The target was a bacterial 2-phosphoglycerate kinase, an enzyme that phosphorylates 2-phosphoglycerate, and the binder was a 65-residue minibinder. All structures and outcomes reported here were computed, with each modelled complex judged at its binding interface; none was measured.

Target sequence: MKTVIIGGVCRTGKSRLANTIFTNTKSTIIHADNLTNFLKNYVPEKFSVDFQLDGVLKPDPREIVVKKLIRNMGKEFDYLKIIESSVITPTTVARHFQGDRYISLFLGYPHVDVLQKLNEIRQAAVNDRYCWSHQYSDREMIRYIKHFKQLSIEIEHICQQFDIQFVDTSKHWSNAIQIAYDWIIRQLLTS

Starting design: MKKIPYGNLDPIFQKAAEELAKLFKPKPGETIEERLERAADKLFKALIEARNGGDDKSIEEILAE

The two are predicted to dock like this:
């Protein structure tokens, strides 16, 4: 059975996409960011204090956990496997998770208007008093959004290099998620 | 009949990670990568045992092995 790998920075819609596939298929799902965020507690030496991808040169050490998870789920679970992670990189997918057993897609917002993205995040947080974004000023959030935009640009570039599917969520987020879903379902049906 | 071979595994991982935090100690000379890999091995073993219906062992017992 195939493994679907969904990558991209935070606030791209990975969880929405993964959950939509999960509810429409007979599958096993793991939202690996919960695990990798918890793993910071085992390495009090600072990883980067933020949630950035270091690309090819300095990958997040927690990526080894996601690689091992992907490999072992392929061995141990009979049904479709869905893994979403902000830690997995397209370089790792290109090196280790190629072939008919894997369907890989990355989401990002490489062309987002930073202020528009801030407004979207603030609007979403109105109904979620525990949203992590509440603790940050608009200036701090702009810095984080610019950082994730830059990481999205890098991810898009690497995906193009390795012919890995990338879906841009910058303009029409809900439409982008639908495009990504339809693409993944097509890959599952044509295999 | 086999156990349910599908579903959302996040709650099992979260429980296993919480229990492992109580038991897990770094080893002398262990790199960050080795430590993370060893933690991941314990968590994945707990996931497999729980998915297969785990014989008579709790997640805490599996993680202590």
């Amino acid at each position: 059975m195939k493994t679907v790998i969904i990558g991209g920075v935070c606030r791209t819609g990975k969880s929405r996409l993964a959950n939509t596939i999960f509810t429409n298929t007979k599958s096993t799902i793991i939202h690996a960011d919960n695990l990798t965020n918890f793993l910071k507690n085992y390495v009090p030496e600072k990883f980067s204090v933020d949630f950035q991808l270091d690309g090819v040169l300095k990958p997040d050490p927690r990526e080894i956990v996601v690689k091992k998870l992907i490999r072992n789920m392929g061995k141990e679970f009979d049904y479709l496997k869905i893994i979403e992670s902000s830690v997995i990189t397209p370089t790792t997918v290109a090196r280790h998770f190629q072939g008919d057993r894997y369907i890989s897609l990355f989401l990002g917002y490489p062309h987002v208007d930073v202020l528009q993205k801030l407004n979207e995040i603030r609007q979403a947080a109105v109904n979620d008093r525990y949203c992590w974004s509440h603790q940050y000023s608009d200036r701090e959030m702009i810095r984080y959004i610019k950082h994730f935009k830059q990481l999205s640009i890098e991810i898009e570039h690497i995906c193009q290099q390795f012919d890995i599917q990338f879906v841009d969520t910058s303009k029409h987020w809900s439409n982008a998620i639908q495009i990504a879903y339809d693409w993944i379902i097509r890959q599952l049906l044509t295999s | 009949m086999k156990k349910i071979p599908y579903g959302n595994l996040d709650p099992i991982f979260q429980k296993a990670a919480e229990e492992l935090a109580k038991l897990f100690k770094p080893k002398p000379g262990e790199t960050i990568e080795e430590r993370l890999e060893r933690a991941a091995d314990k968590l994945f073993k707990a996931l497999i045992e729980a998915r297969n219906g785990g014989d008579d062992k709790s997640i805490e017992e599996i993680l202590a092995e």

In the starting model, the binder's N-terminal loop ran beside target residues 26 to 31 and Y79, with G7 pairing backbone to backbone with S27 and I29. Its first helix carried L9, D10 and F13 over T28, I30, H31 and L69, then reached target Y42. Its second helix crossed a largely greasy surface formed by V43, P61, I64, V65 and L69, where binder E37 and D41 formed salt bridges with target K68, and ended with R51 near E76 and F77. This design was the first lead.

The first mutant carried Y to P at position 6, in the N-terminal loop, where the tyrosine packed against target K26, S27 and Y79. It was predicted to be tolerated, scoring about level with the current lead, which was kept. The proline rested on the same three residues, so its compact ring probably covered enough of this patch to stand in for the larger one.

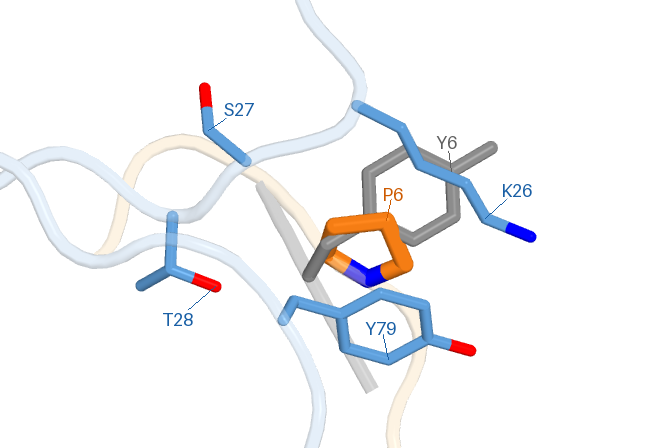
Close-up of Y to P at position 6, with target K26, S27, T28 and Y79; the old side chain is gray, the new one orange and the target's residues blue. Each close-up shows one of several predicted models, with close polar atoms joined by dashes; the text follows the consensus of the predictions, so the two can differ.

Another mutant combined four mutations: N to E at position 8, D to F at position 10, E to M at position 37 and L to A at position 47. N8 had touched target F22 and I29, D10 had hydrogen-bonded to H31 and its backbone, E37 had paired with K68, and L47 had packed on F77. The mutant was predicted to bind far more weakly, and the current lead stayed. The model placed none of the four new residues with confidence, so there were no new contacts to interpret. Losing the charged partners of H31 and K68 may have contributed, but the four effects cannot be separated.

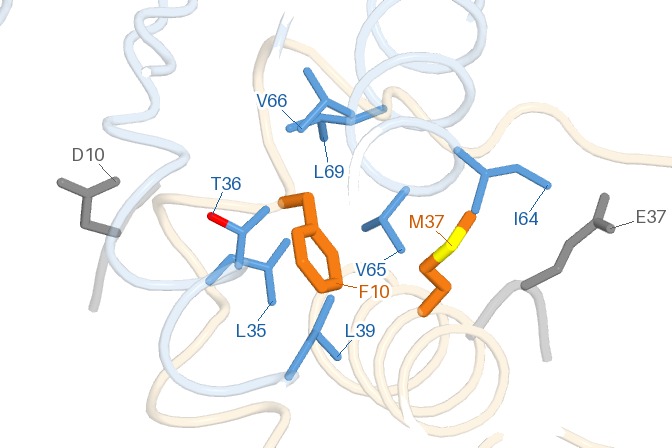
Close-up of D to F at position 10 and E to M at position 37, with the mutant laid onto the earlier design's pose, near target L35, T36, L39, I64, V65, V66 and L69.

F to D at position 44 changed the middle of the second helix, where the phenylalanine packed on target L69, N72 and E76. This mutation was predicted to be damaging, and the current lead was retained. The aspartate made a hydrogen bond to N72 but no longer touched L69 or E76. A short, negatively charged side chain probably suits a site bordered by a leucine and a glutamate poorly.

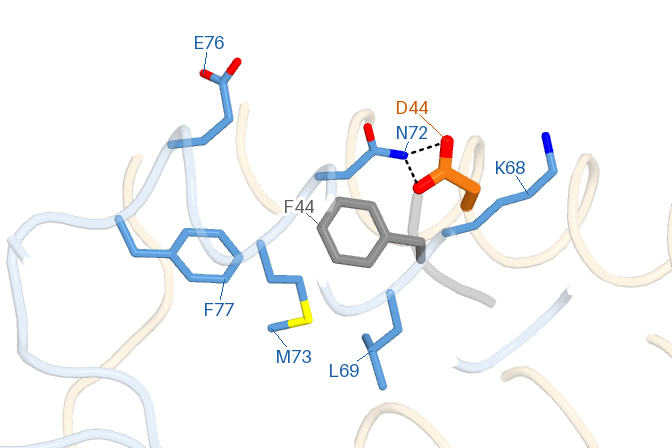
Close-up of F to D at position 44, with target K68, L69, N72, M73, E76 and F77.

The following mutant joined P to K at position 5, F to A at position 24, F to Y at position 44 and E to A at position 49. P5 had made a backbone hydrogen bond to target T28 and packed on Y79, F24 had packed on Y42, F44 had its contacts with L69, N72 and E76, and E49 had no steady contact. Together the mutations were predicted to be advantageous, and this mutant became the current lead. K5 made only slight contact with the target, A24 still met Y42, and A49 remained clear of it. Y44 kept N72 and E76 and added a hydrogen bond to E76, a plausible source of the gain, although the four mutations were not tested apart.

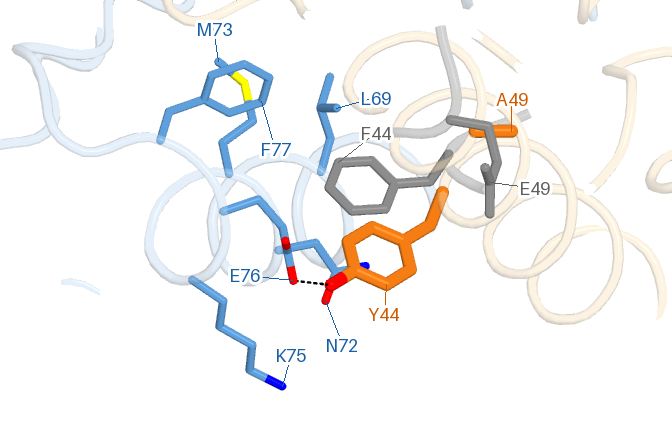
Close-up of F to Y at position 44 and E to A at position 49, with target L69, N72, M73, K75, E76 and F77.

Q to L at position 14 altered a first-helix residue that had no steady contact with the target. The mutant scored about the same as the current lead, which was not replaced. The leucine did reach target N34 and F38, but the greasy contact with F38 may have been offset by placing a nonpolar side chain beside the polar N34.

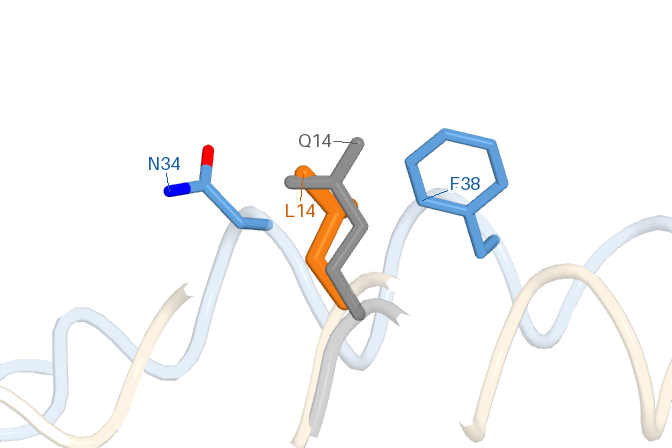
Close-up of Q to L at position 14, with target N34 and F38.

At the same position, Q to E was then tried on the same lead, again replacing a glutamine without a steady contact. The mutant was predicted to bind better than the current lead and took its place. The glutamate packed on target N34 and F38, as the leucine had, but also hydrogen-bonded to N34. That polar match is the likeliest reason for the gain.

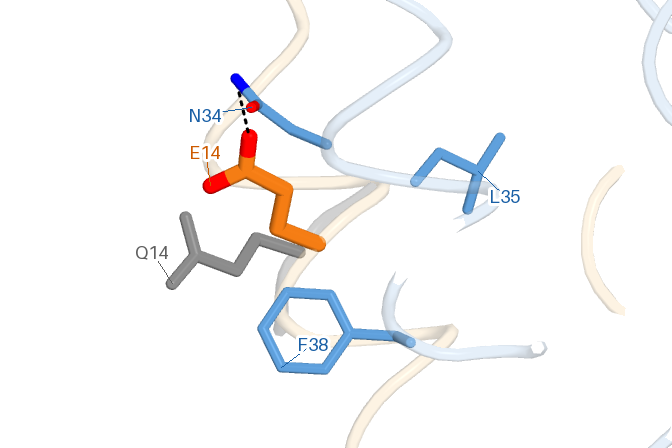
Close-up of Q to E at position 14, with target N34, L35 and F38.

F to L at position 13 trimmed a first-helix side chain that packed on target I30, L35 and L69. The mutant scored above the current lead and succeeded it. The leucine touched the same three residues, while the hydrogen bond from E14 to N34 disappeared from the model, so the contacts do not account for the gain. A smaller greasy side chain may simply have fitted this pocket with less crowding.

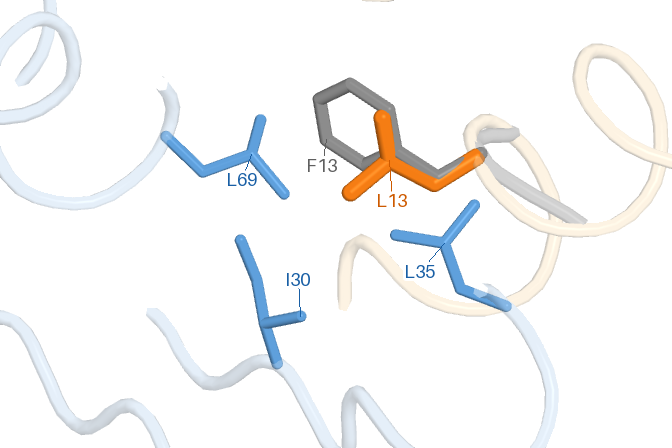
Close-up of F to L at position 13, with target I30, L35 and L69.

A to M at position 39 enlarged a second-helix residue that rested on target Y42. The mutation was predicted to be severely damaging, and the current lead remained in place. M39 packed on target L39 instead of Y42, while binder E14 lost N34 and F38, and E18 lost F38. The longer side chain was probably too bulky here, disturbing the fit of the neighboring helix.

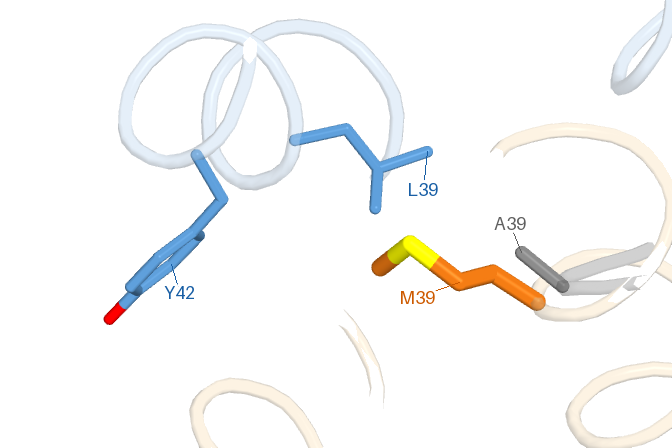
Close-up of A to M at position 39, with target L39 and Y42.

Position 6 was revisited with Y to G; in the current lead, the tyrosine packed on target K26 and Y79. This mutant was predicted to bind more weakly, and the lead did not change. The glycine made only faint contact with S27, T28 and Y79. Unlike proline, it offers no side chain to cover this patch, which probably explains the difference.

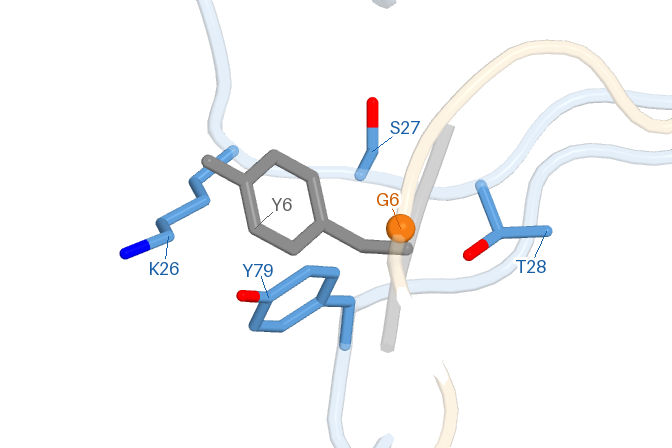
Close-up of Y to G at position 6, with target K26, S27, T28 and Y79.

R to G at position 51 affected the end of the second helix, where the arginine hydrogen-bonded to the backbone of target E76 and packed on E76 and F77. The mutant scored below the current lead, which was kept. The glycine had no steady contact with the target. Both the hydrogen bond and the packing were gone, a likely cause of the loss.

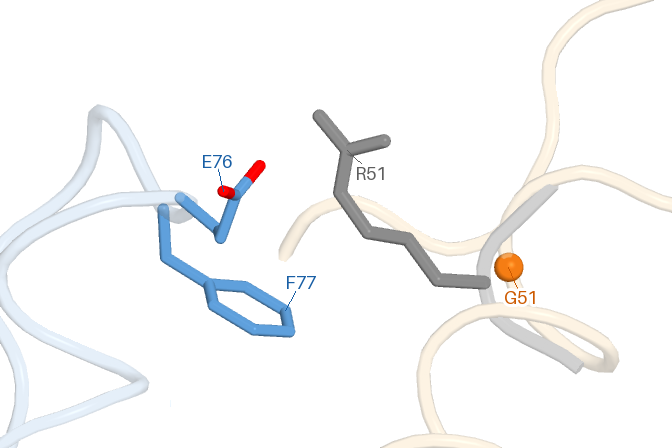
Close-up of R to G at position 51, with target E76 and F77.

A further mutant combined L to I at position 9, E to F at position 14, E to K at position 33 and Y to N at position 44. L9 had packed on target T28, I30 and F77 and paired through its backbone with I29; E14 had touched N34, L35 and F38; E33 had touched I64; and Y44 had packed on N72 and E76, with a hydrogen bond to E76. The mutant was predicted to bind far worse, leaving the current lead unchanged. The binder adopted a different pose in which none of the four new residues held a steady contact. The model shows the original interface lost, but not which mutation was responsible.

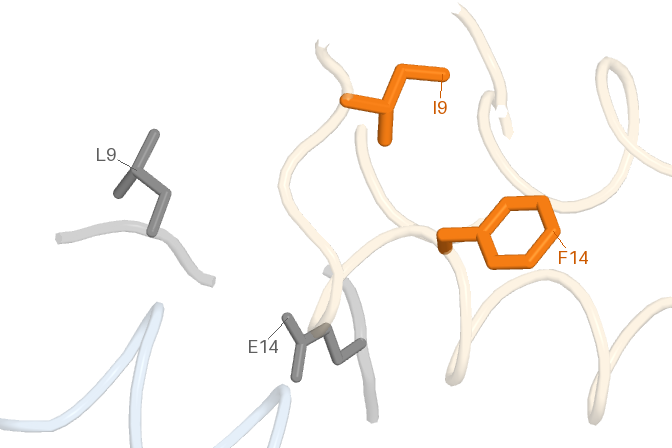
Close-up of L to I at position 9 and E to F at position 14, with the old binder laid onto the new pose; no target residue is close enough to be drawn.

I to M at position 32 exchanged one greasy second-helix side chain for another, starting from contacts with target P44 and P61. The mutation was predicted to be neutral, and the current lead stayed. The methionine kept P61 and traded P44 for V43. Either side chain probably suits this nonpolar edge.

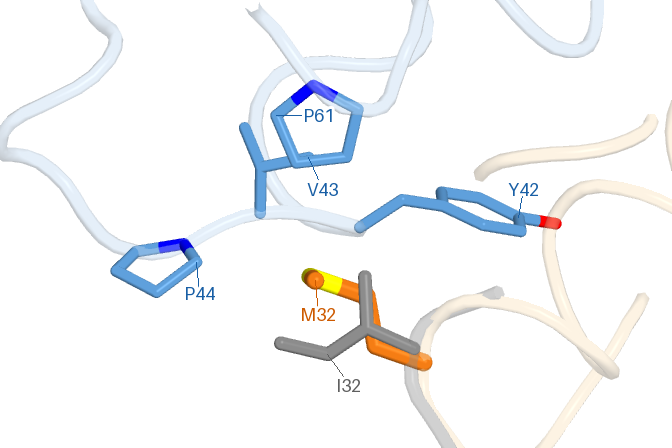
Close-up of I to M at position 32, with target Y42, V43, P44 and P61.

Four mutations then came together: L to F at position 9, D to T at position 10, E to K at position 18 and R to F at position 35. L9 had its contacts with target T28, I30 and F77 and its backbone pairing with I29, D10 bonded to H31 and its backbone, E18 packed on F38, and R35 packed on Y42. The combination was predicted to be advantageous and became the current lead. F9 kept T28, F77 and the backbone pairing but lost I30; T10 kept the hydrogen bond to the backbone of H31; K18 still met F38, and F35 still met Y42. An aromatic side chain against Y42 may have helped, but the gain belongs to the group.

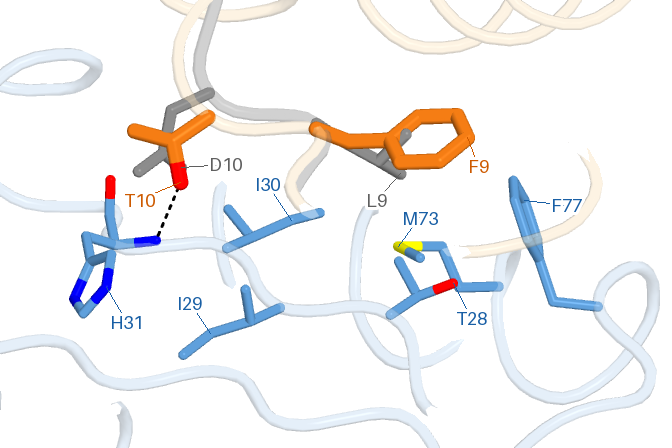
Close-up of L to F at position 9 and D to T at position 10, with target T28, I29, I30, H31, M73 and F77.

The next mutant restored earlier residues at four positions: F to L at position 9, K to E at position 18, F to R at position 35 and Y to F at position 44. Before the change, F9 touched target T28 and F77, K18 touched F38, F35 touched Y42, and Y44 packed on N72, M73 and E76 while hydrogen-bonding to the backbone of N72. The mutant was predicted to bind worse, and the current lead was kept. L9 regained I30, and E18 and R35 still met F38 and Y42, but F44 lost M73 and the hydrogen bond. Loss of the tyrosine's polar group may have contributed, though this mutant alone cannot assign the blame.

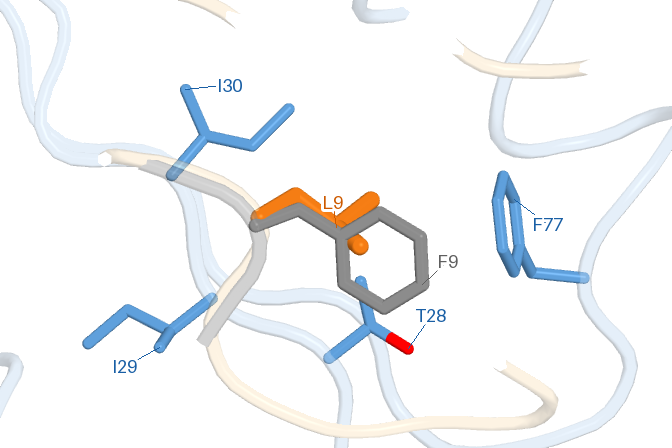
Close-up of F to L at position 9, from the mutant with four mutations, with target T28, I29, I30 and F77.

E to I at position 19 changed a first-helix residue with no steady contact with the target. The mutant scored level with the current lead, which was not replaced. The isoleucine also made no steady contact, consistent with a position that has little direct part in binding.

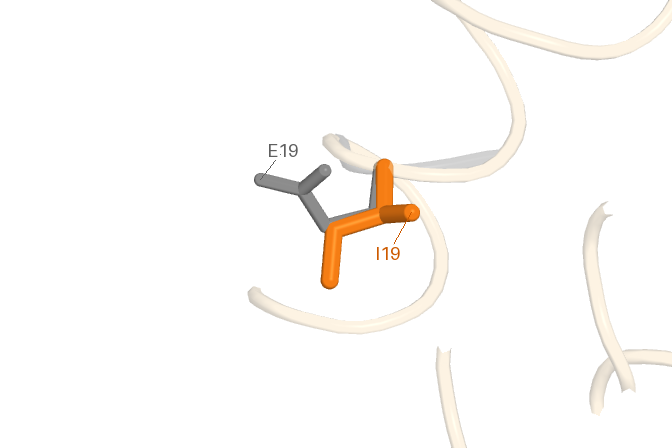
Close-up of E to I at position 19; no target residue is close enough to be drawn.

F to L at position 9 was also tested alone, again starting from contacts with target T28 and F77 and the backbone pairing with I29. By itself it was predicted to be tolerated, and the current lead stood. The leucine kept all of these and added I30 and M73. Either greasy side chain appears to suit the site, so this mutation alone does not explain the weaker prediction for the mutant with four restored residues.

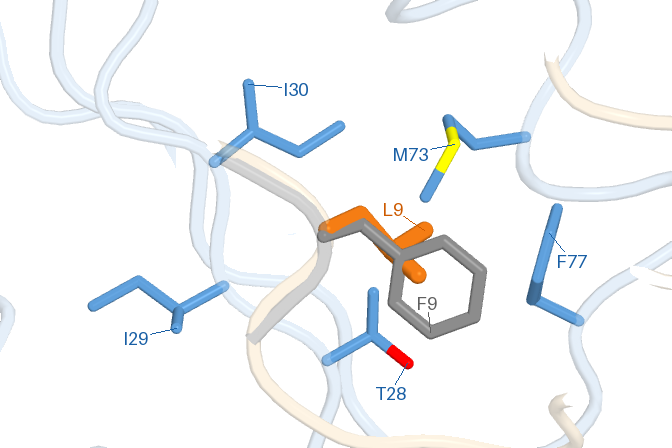
Close-up of F to L at position 9, made alone, with target T28, I29, I30, M73 and F77.

N to D at position 8 changed a loop residue that touched target F22 and I29. The mutant scored about the same as the current lead, which was retained. The aspartate kept I29 but lost F22, so that second contact probably contributed little.

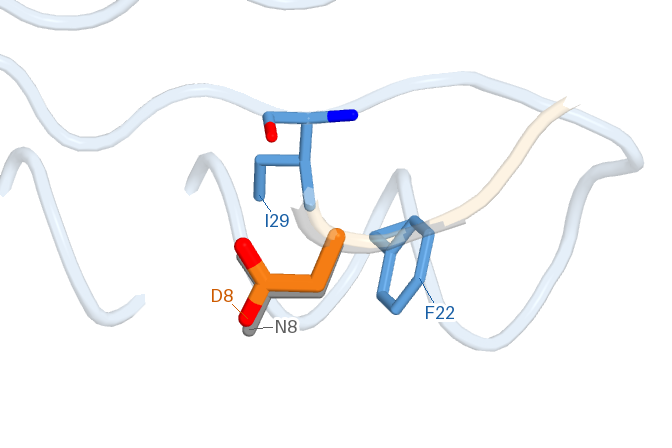
Close-up of N to D at position 8, with target F22 and I29.

The best design overall was therefore the mutant that introduced F9, T10, K18 and F35, built on the earlier gains at positions 5, 13, 14, 24, 44 and 49. It was predicted to bind far better than the starting design, with a confidently modelled interface.

Final design: MKKIKYGNFTPILEKAAKELAKLAKPKPGETIEEFLERAADKLYKALIAARNGGDDKSIEEILAE

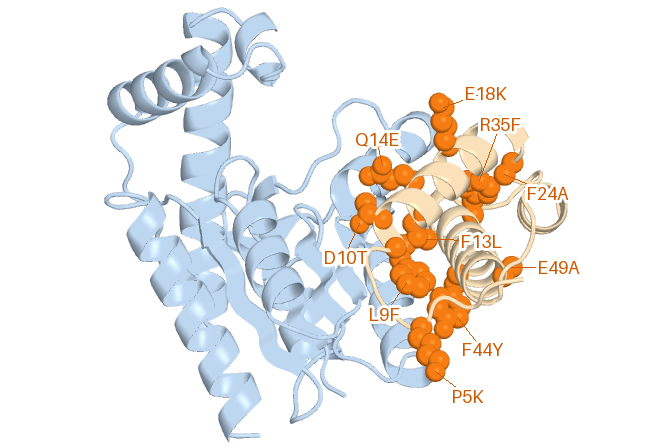
The whole final complex, with the target in pale blue, the binder in pale orange and the side chains that differ from the start as orange spheres.

The predictions favor a binder that lines target T28, I30, L69 and F77 with greasy side chains. Leucine scored above phenylalanine at position 13, while either served at position 9. Position 6 needs a side chain with some bulk over K26 and Y79: tyrosine or proline, not glycine. At position 14, glutamate suited N34 and F38 better than glutamine or leucine. Position 39 should stay small beside Y42, since methionine there was strongly disfavored.

On the second helix, position 44 favors an aromatic side chain over aspartate, and tyrosine, which can also hydrogen-bond near N72 and E76, appeared in the better combinations. Arginine at position 51 is worth keeping for its hold on E76 and F77, and position 32 accepts isoleucine or methionine.

Other lessons are less certain because the mutations came together. Aspartate or threonine at position 10 can bond to the backbone of H31, and phenylalanine at position 35 may suit Y42. The acids at positions 37 and 41 pair with K68, but neither was tested alone. The predictions advise against removing several of these anchors at once, and suggest little direct return from position 19, which does not touch the target.